# Nanobody variants against a DUF306 domain protein

The target was a DUF306 domain-containing protein from Paracoccaceae.

Target sequence: MRYLALLAVLAATPLSAQNFDGIYRPAGPAGEGWNCQVVGADGGAIAIRGELFQAVGSTCRLTNPIQIRRMEGMLFNGACESEGTQENHRFFLMLTPDGVVALRGDGAVINLARCPS

Starting nanobody, numbered sequentially along the chain: EVQLAESGGGLVEPGGSLRLSCAASGRTSGIANMGWGRQAPGKQRELVATIFSNGITYYVDSVKGRFTISRDNAKNTVYLQMNSLKPEDTAVYYCNAFFFPRSGFPDSSWGQGTQVTVSS

Predicted structure:
Amino acid sequence: MRYLALLAVLAATPLSAQNFDGIYRPAGPAGEGWNCQVVGADGGAIAIRGELFQAVGSTCRLTNPIQIRRMEGMLFNGACESEGTQENHRFFLMLTPDGVVALRGDGAVINLARCPS
Amino acid sequence: EVQLAESGGGLVEPGGSLRLSCAASGRTSGIANMGWGRQAPGKQRELVATIFSNGITYYVDSVKGRFTISRDNAKNTVYLQMNSLKPEDTAVYYCNAFFFPRSGFPDSSWGQGTQVTVSS
Repeated sequence: MRYLALLAVLAATPLSAQNFDGIYRPAGPAGEGWNCQVVGADGGAIAIRGELFQAVGSTCRLTNPIQIRRMEGMLFNGACESEGTQENHRFFLMLTPDGVVALRGDGAVINLARCPS
Repeated sequence: EVQLAESGGGLVEPGGSLRLSCAASGRTSGIANMGWGRQAPGKQRELVATIFSNGITYYVDSVKGRFTISRDNAKNTVYLQMNSLKPEDTAVYYCNAFFFPRSGFPDSSWGQGTQVTVSS
């Protein structure tokens, strides 16, 4: 048992820096009219940055990443805060050609399209 | 749960006007934006106009300059003023409310729809 192995695993899986980091809006009609400027605002943007999934009126810290074999997807534990309430959810994030699909363990889903640069 | 009730549809000649109304009731806390979609026969539903929680509006190109969305802040009611109507505007118009109640994942409600027919 070595701190090097644990540190390497934890340090080597900064999910947000490599795979999912970005500024997004809801894909399809739900994202029409979003300005991609104000993270966390309705009609603004949704962001994945580091461990943070920042959406309208809520922020989730995604931890304990597990890579899914044979797909560009990862599982997480999500600790979420919204309107002063905390909830825990399992998250699955997967890269898509245009962004990210996010699913929660309760079946909630959002398709995210990358904001134009 | 949110209930949406549309009204104001009808038959109108090309160039005419209609005003649609949609009242939200039930669990209206957490509604982030409201809007209108429409579905013509044989086509997919499309968003037409949205009013975001900060009051900024969005319109699809085909209705810009002709349609105006507005919201009564006190009543969770949204309106669509439809001017210079064309036969291509014929559709069932659905009210829509979006909310982000659970960790930023969207939820939405749609009304039952109101028919708008633009015809000679």

All structures and changes in binding described here were computed, not measured.

## 1. Positions 58, 98 and 100

This variant changed tyrosine 58 to lysine, phenylalanine 98 to tyrosine and phenylalanine 100 to tryptophan. Its predicted affinity was far lower than that of the incumbent, the best design so far. The binder's Tyr58, in CDR2, had rested on target Glu32 and Gly33. In CDR3, Phe98 had touched target Ala30, and Phe100 target Trp34 and Val56. The variant could not be placed reliably, leaving the responsible substitution unknown.

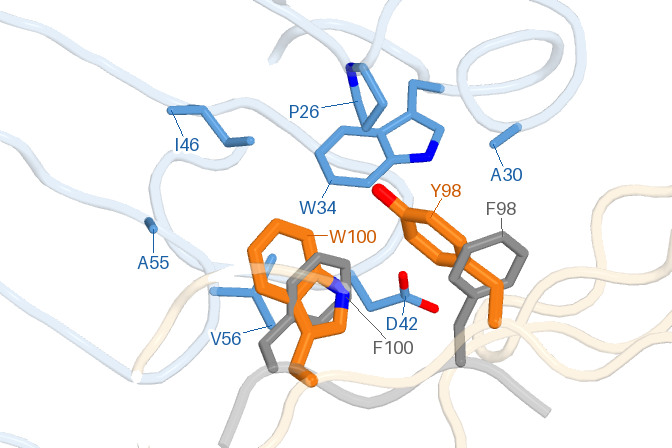
Phenylalanine 100 to tryptophan and phenylalanine 98 to tyrosine near target Ala30, Trp34 and Val56, with old side chains gray, new ones orange and target residues blue. Here and below, any dashes link polar atoms that lie close in one sampled model; only those that persist from model to model count as bonds in the text.

## 2. Positions 33 and 58

Changing asparagine 33 to histidine and tyrosine 58 to histidine was predicted to be about neutral for binding. In CDR1, His33 preserved the hydrogen bond to target Asp42, while His58 still lay against target Glu32 and Gly33. Histidine offers both a hydrogen-bond donor and a flat ring, which probably let it fill either role. The incumbent stayed.

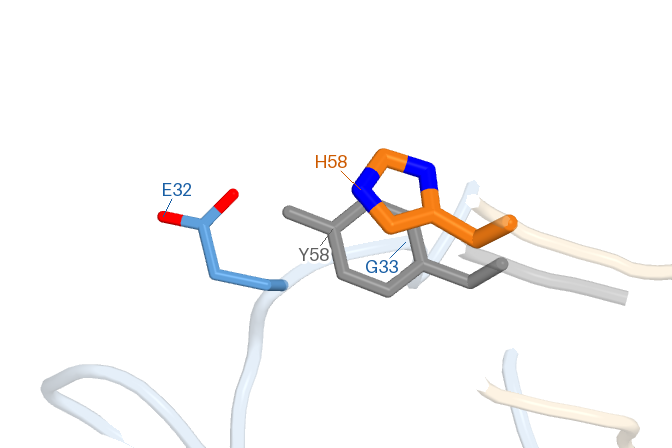
Tyrosine 58 to histidine beside target Glu32 and Gly33.

## 3. Positions 32, 58 and 106

Substituting alanine 32 to glycine, tyrosine 58 to arginine and proline 106 to leucine left a much weaker predicted binder. The binder's Ala32 had touched target Asp42, and Pro106 target Ile110. No dependable complex emerged. Like lysine, arginine replaced the ring at 58 with a flexible, charged chain, a possible but unisolated cause.

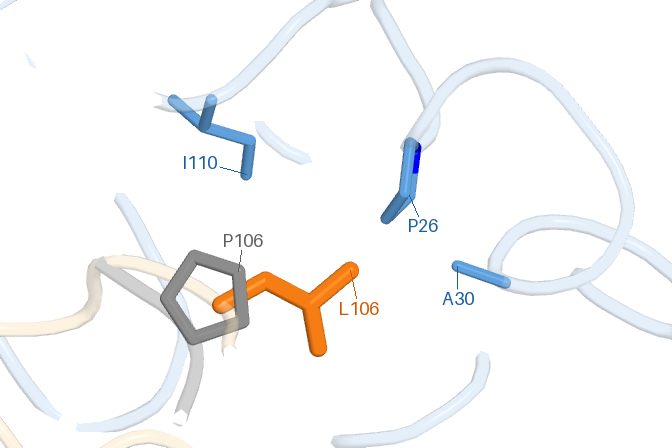
Proline 106 to leucine near target Pro26, Ala30 and Ile110.

## 4. Positions 32, 105 and 106

The variant with alanine 32 to threonine, phenylalanine 105 to tyrosine and proline 106 to leucine looked like a large step backward in the prediction. Its placement was uncertain. The binder's Phe105 had nestled among target Phe53, Phe91, Ala102, Arg104, Ala108, Val109 and Ile110. This mostly nonpolar pocket might accommodate a hydroxyl poorly, though the other substitutions could also have contributed.

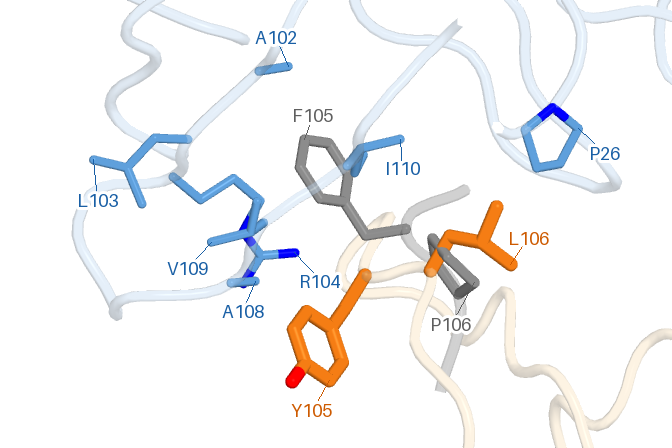
Phenylalanine 105 to tyrosine and proline 106 to leucine near target Pro26, Ala102, Arg104 and Ile110.

## 5. Positions 52, 58 and 105

With phenylalanine 52 to histidine, tyrosine 58 to histidine and phenylalanine 105 to alanine, the computed verdict was severe impairment. No trustworthy arrangement was found. The binder's Phe52 had covered target Gly33, Trp34, Asp42 and Gly43. Since His58 had been tolerated earlier, suspicion fell on the more polar ring at 52 and the lost bulk at 105.

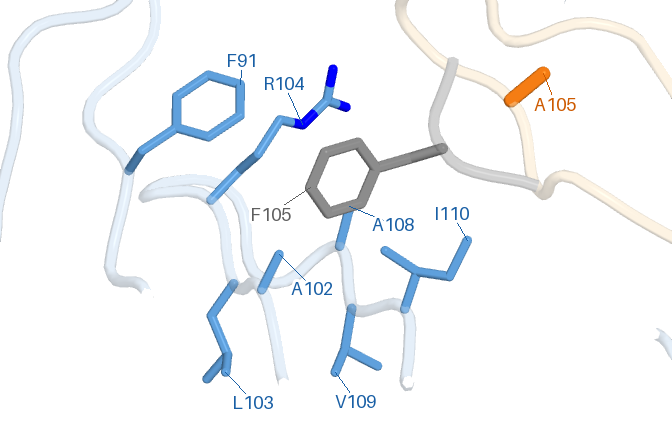
Phenylalanine 105 to alanine, overlaid on the earlier design's pose, near target Phe91, Ala102 and Ile110.

## 6. Positions 33 and 52

The variant carrying asparagine 33 to methionine and phenylalanine 52 to serine showed far poorer predicted binding. Its position on the target was unresolved. Methionine could not donate the side-chain hydrogen bond to target Asp42, and serine was too small to cover the patch around target Trp34. Their effects could not be separated.

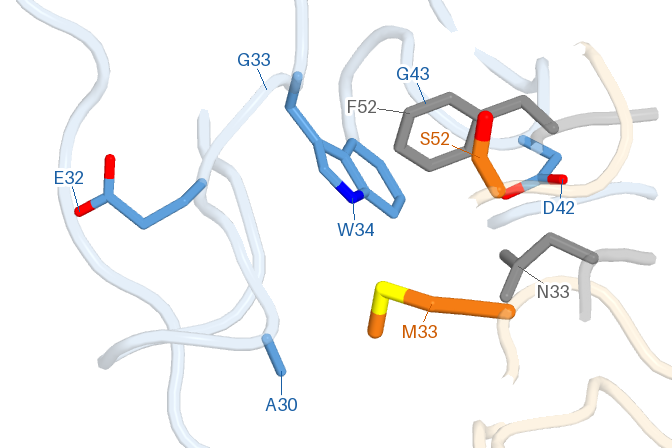
Phenylalanine 52 to serine and asparagine 33 to methionine near target Gly33, Trp34, Asp42 and Gly43.

## 7. Positions 58 and 100

After tyrosine 58 to isoleucine and phenylalanine 100 to lysine, modelled affinity was far below the incumbent's. No reliable complex formed. Isoleucine lacked the flat face that had met target Gly33, while lysine brought charge to a position beside nonpolar target Trp34 and Val56. Either could have mattered.

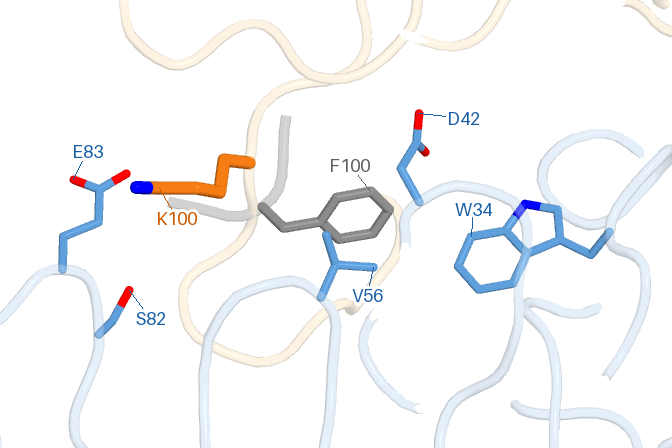
Phenylalanine 100 to lysine, overlaid on the earlier design's pose, near target Trp34 and Val56.

## 8. Positions 33, 102 and 105

Together, asparagine 33 to phenylalanine, arginine 102 to lysine and phenylalanine 105 to methionine were strongly unfavorable for predicted binding. The variant could not be docked with confidence. The binder's Arg102 had bonded to target Arg104 through a backbone hydrogen bond, which lysine could in principle retain. A greasy ring beside target Asp42 or the missing ring at 105 seemed likelier causes.

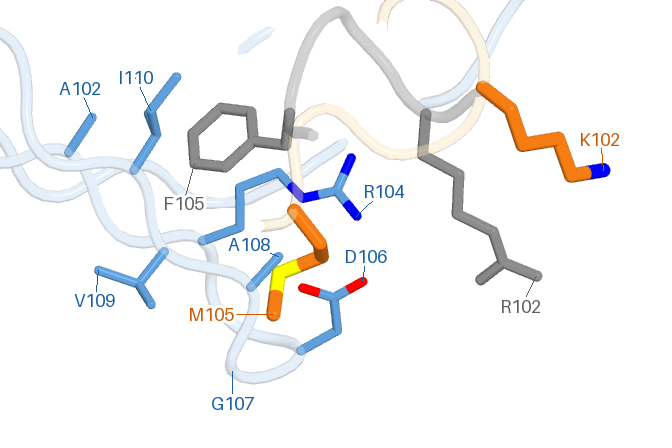
Phenylalanine 105 to methionine and arginine 102 to lysine, overlaid on the earlier design's pose, near target Arg104, Asp106 and Ile110.

## 9. Positions 103 and 105

Substituting serine 103 to asparagine and phenylalanine 105 to valine gave a weaker predicted binder. Its geometry remained uncertain. The binder's Ser103 had touched target Cys80 and made a backbone hydrogen bond to target Ser58. Asparagine may have crowded that spot, or valine underfilled the pocket around target Phe91.

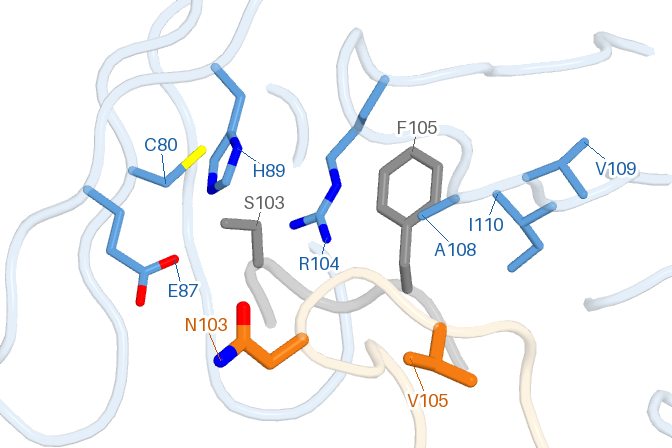
Phenylalanine 105 to valine and serine 103 to asparagine, overlaid on the earlier design's pose, near target Cys80, Arg104 and Ile110.

## 10. Positions 33, 103 and 106

The variant with asparagine 33 to serine, serine 103 to alanine and proline 106 to leucine looked like an improvement in the model. Ser33 only grazed target Asp42, so the hydrogen bond from this position appeared dispensable. Ala103 kept its links to target Ser58 and Cys80 and also met target Arg104. Leu106 reached target Pro26 as well as Ile110.

Broader nonpolar contact may have explained the gain, and Leu106 alone now seemed an unlikely cause of the losses in variants 3 and 4. All three substitutions entered the new incumbent.

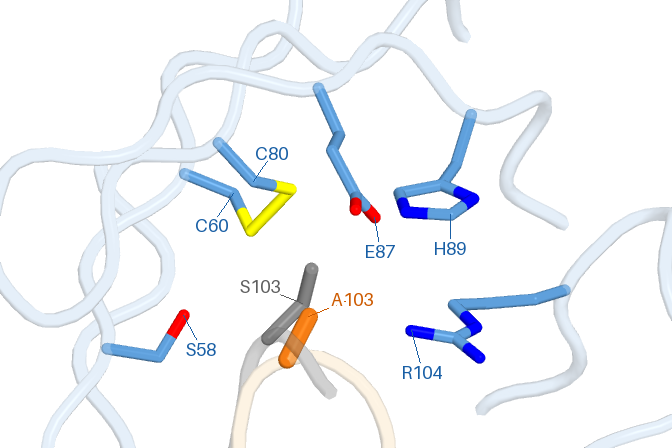
Serine 103 to alanine near target Ser58, Cys80 and Arg104.

## 11. Positions 98 and 100

With phenylalanine 98 to methionine and phenylalanine 100 to serine, the predicted verdict was improvement. Flexible Met98 touched target Pro26 in addition to Ala30, while Ser100 had no persistent partner. The binder's Leu106 now met target Trp34, its Trp110 reached target Pro29, and its Arg102 formed a salt bridge with target Asp106. Binder Ala32 and Ser53 lost packing against target Asp42, as did binder Tyr58 against target Glu32.

Removing the ring at 100 may have let CDR3 settle differently around target Trp34, although neither substitution was tested alone. Both were carried forward.

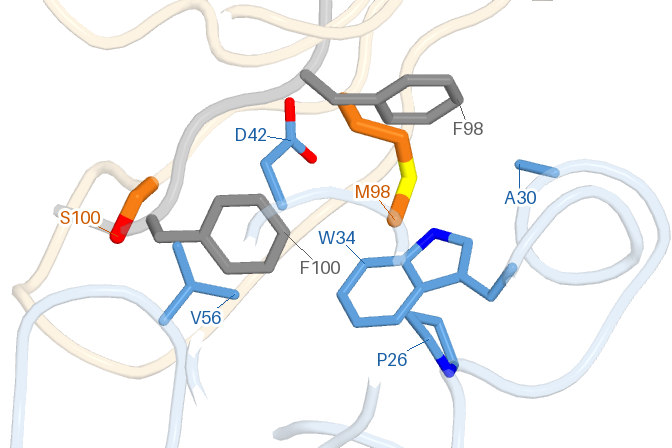
Phenylalanine 98 to methionine and phenylalanine 100 to serine near target Pro26, Ala30, Trp34 and Val56.

## 12. Positions 101 and 102

The variant carrying proline 101 to isoleucine and arginine 102 to glycine showed better predicted binding. The binder's Arg102 had paired with target Asp106 but also held its positive charge close to target Arg104. Glycine removed both interactions. Pro101 had lacked a lasting contact, whereas Ile101 and Gly102 each made a backbone hydrogen bond to target Arg104. Binder Met98 also reached target Trp34, Ala103 regained target Cys80, and Phe105 added target Leu103.

Replacing proline frees a backbone NH, and glycine adds flexibility. Together with relief of the repulsion, this plausibly outweighed the lost salt bridge. The variant became the incumbent.

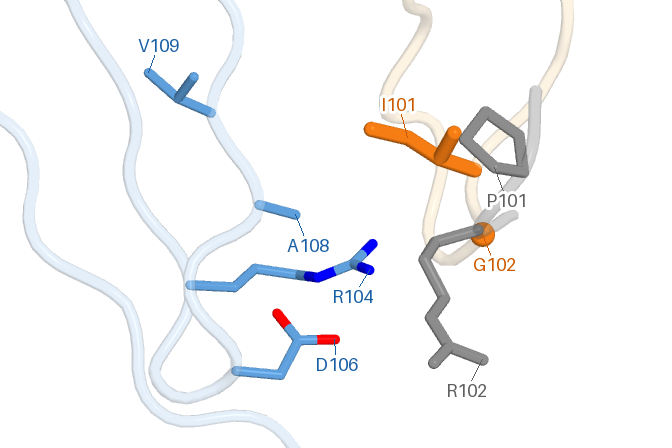
Arginine 102 to glycine and proline 101 to isoleucine near target Arg104, Asp106 and Ala108.

## 13. Positions 52, 98 and 103

After phenylalanine 52 to leucine, methionine 98 to alanine and alanine 103 to glutamate, computed affinity was far lower than the incumbent's. The variant had no well-defined placement. The smaller side chains at 52 and 98 may have exposed target Trp34, while glutamate put bulk and charge beside target Cys80, near the acidic target Glu87.

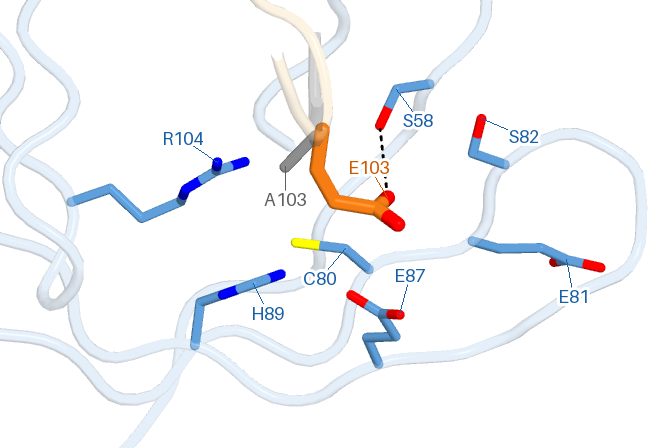
Alanine 103 to glutamate near target Cys80, Glu87 and His89.

## 14. Positions 52 and 96

The pair phenylalanine 52 to glutamate and asparagine 96 to tyrosine was highly unfavorable for modelled binding. Glu52 lost target Gly33 and Trp34 and placed a negative charge beside target Asp42. Tyr96 leaned on target Ala30, which asparagine had only brushed, but binder Trp110 lost that same partner. Binder Ala103 gained target His89. Repulsion and lost aromatic coverage at 52 offered the clearest explanation, though not an isolated one.

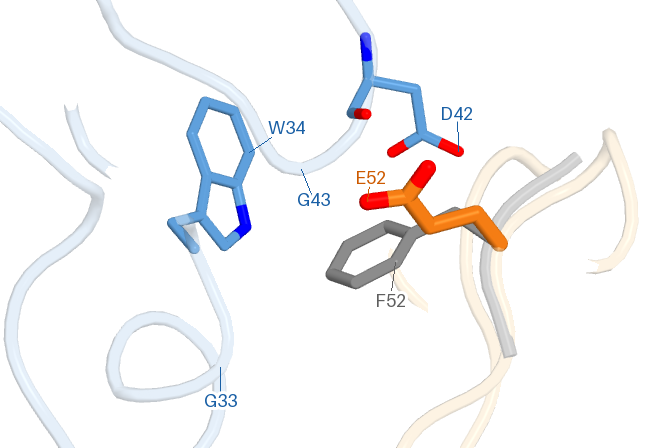
Phenylalanine 52 to glutamate near target Gly33, Trp34, Asp42 and Gly43.

## 15. Positions 98 and 102

Substituting methionine 98 to tyrosine and glycine 102 to glutamine left a much weaker predicted binder. Tyr98 kept target Ala30 but lost Pro26 and Trp34. Gln102 retained the backbone bond to target Arg104, touched target His89 and hydrogen-bonded to target Glu87. However, binder Ile101 lost its bond to target Arg104, Leu106 left target Trp34, and Trp110 left target Pro29. The new polar contact apparently did not compensate for a poorer fit across the loop.

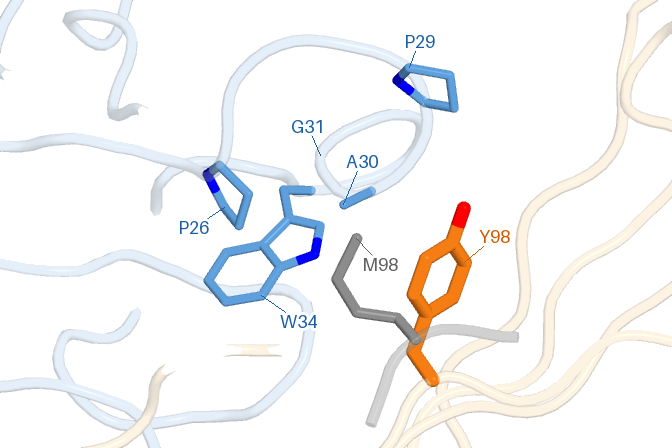
Methionine 98 to tyrosine near target Pro26, Ala30 and Trp34.

## 16. Positions 54 and 106

The variant with asparagine 54 to phenylalanine and leucine 106 to isoleucine looked like a major computed setback. No credible complex resulted. The binder's Asn54 had hydrogen-bonded to the backbone of target Asp42, which a phenyl ring cannot do. Isoleucine, branching closer to the backbone, may also have fitted target Trp34 less well than leucine.

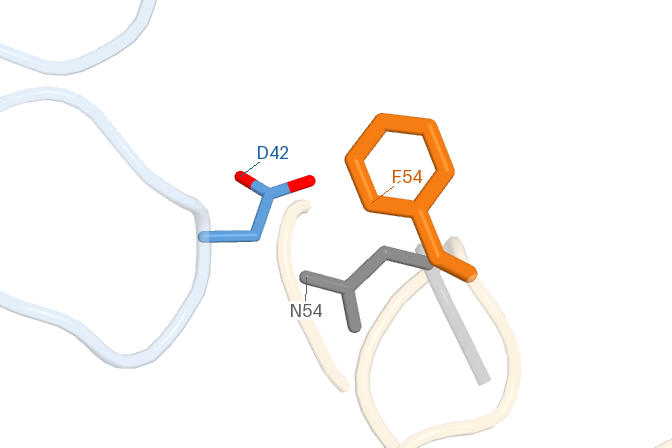
Asparagine 54 to phenylalanine, overlaid on the earlier design's pose, beside target Asp42.

## 17. Positions 101 and 102

With isoleucine 101 to valine and glycine 102 to valine, the predicted verdict was essentially no change. Both backbone bonds to target Arg104 disappeared, along with the contacts of binder Met98 with target Trp34 and binder Ala103 with target Cys80. In exchange, Val102 lay against target Arg104 and Ala108, and binder Leu47 touched target Ala30. Packing seemed to offset the losses, and the incumbent stayed.

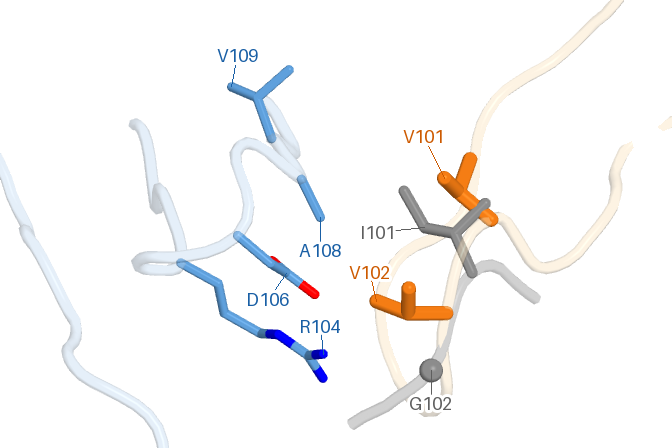
Glycine 102 to valine and isoleucine 101 to valine near target Arg104 and Ala108.

## The final design

Variant 12 was best overall, with a confidently modelled interface and far better predicted binding than the start. It carried the substitutions to Ser33, Met98, Ser100, Ile101, Gly102, Ala103 and Leu106.

Final sequence: EVQLAESGGGLVEPGGSLRLSCAASGRTSGIASMGWGRQAPGKQRELVATIFSNGITYYVDSVKGRFTISRDNAKNTVYLQMNSLKPEDTAVYYCNAMFSIGAGFLDSSWGQGTQVTVSS

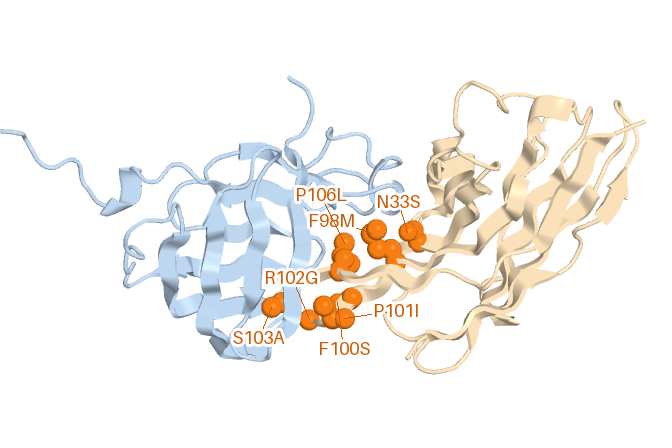
The final complex, with the target pale blue, the binder pale orange and side chains that differ from the start as orange spheres.

## What the predictions favored

The predictions favored phenylalanine at binder 105, in the pocket around target Phe53, Phe91 and Ile110, and at binder 52, over target Gly33 and Trp34. Every variant replacing either fared worse, though always with other substitutions present. Binder 58 suited a flat ring, tyrosine or histidine, against target Gly33. Small polar residues at binder 53 and 54 supplied hydrogen bonds to target Asp42.

In CDR3, the models preferred methionine at 98 and leucine at 106 against target Trp34, with serine at 100 and alanine at 103. Beside target Arg104, a nonpolar residue at 101 and a small, uncharged one at 102 worked through either backbone bonds or packing. Combinations to avoid included those with like charges near target Asp42 or Arg104, tyrosine at binder 98, a larger polar residue at 103, or a ring in place of Asn54.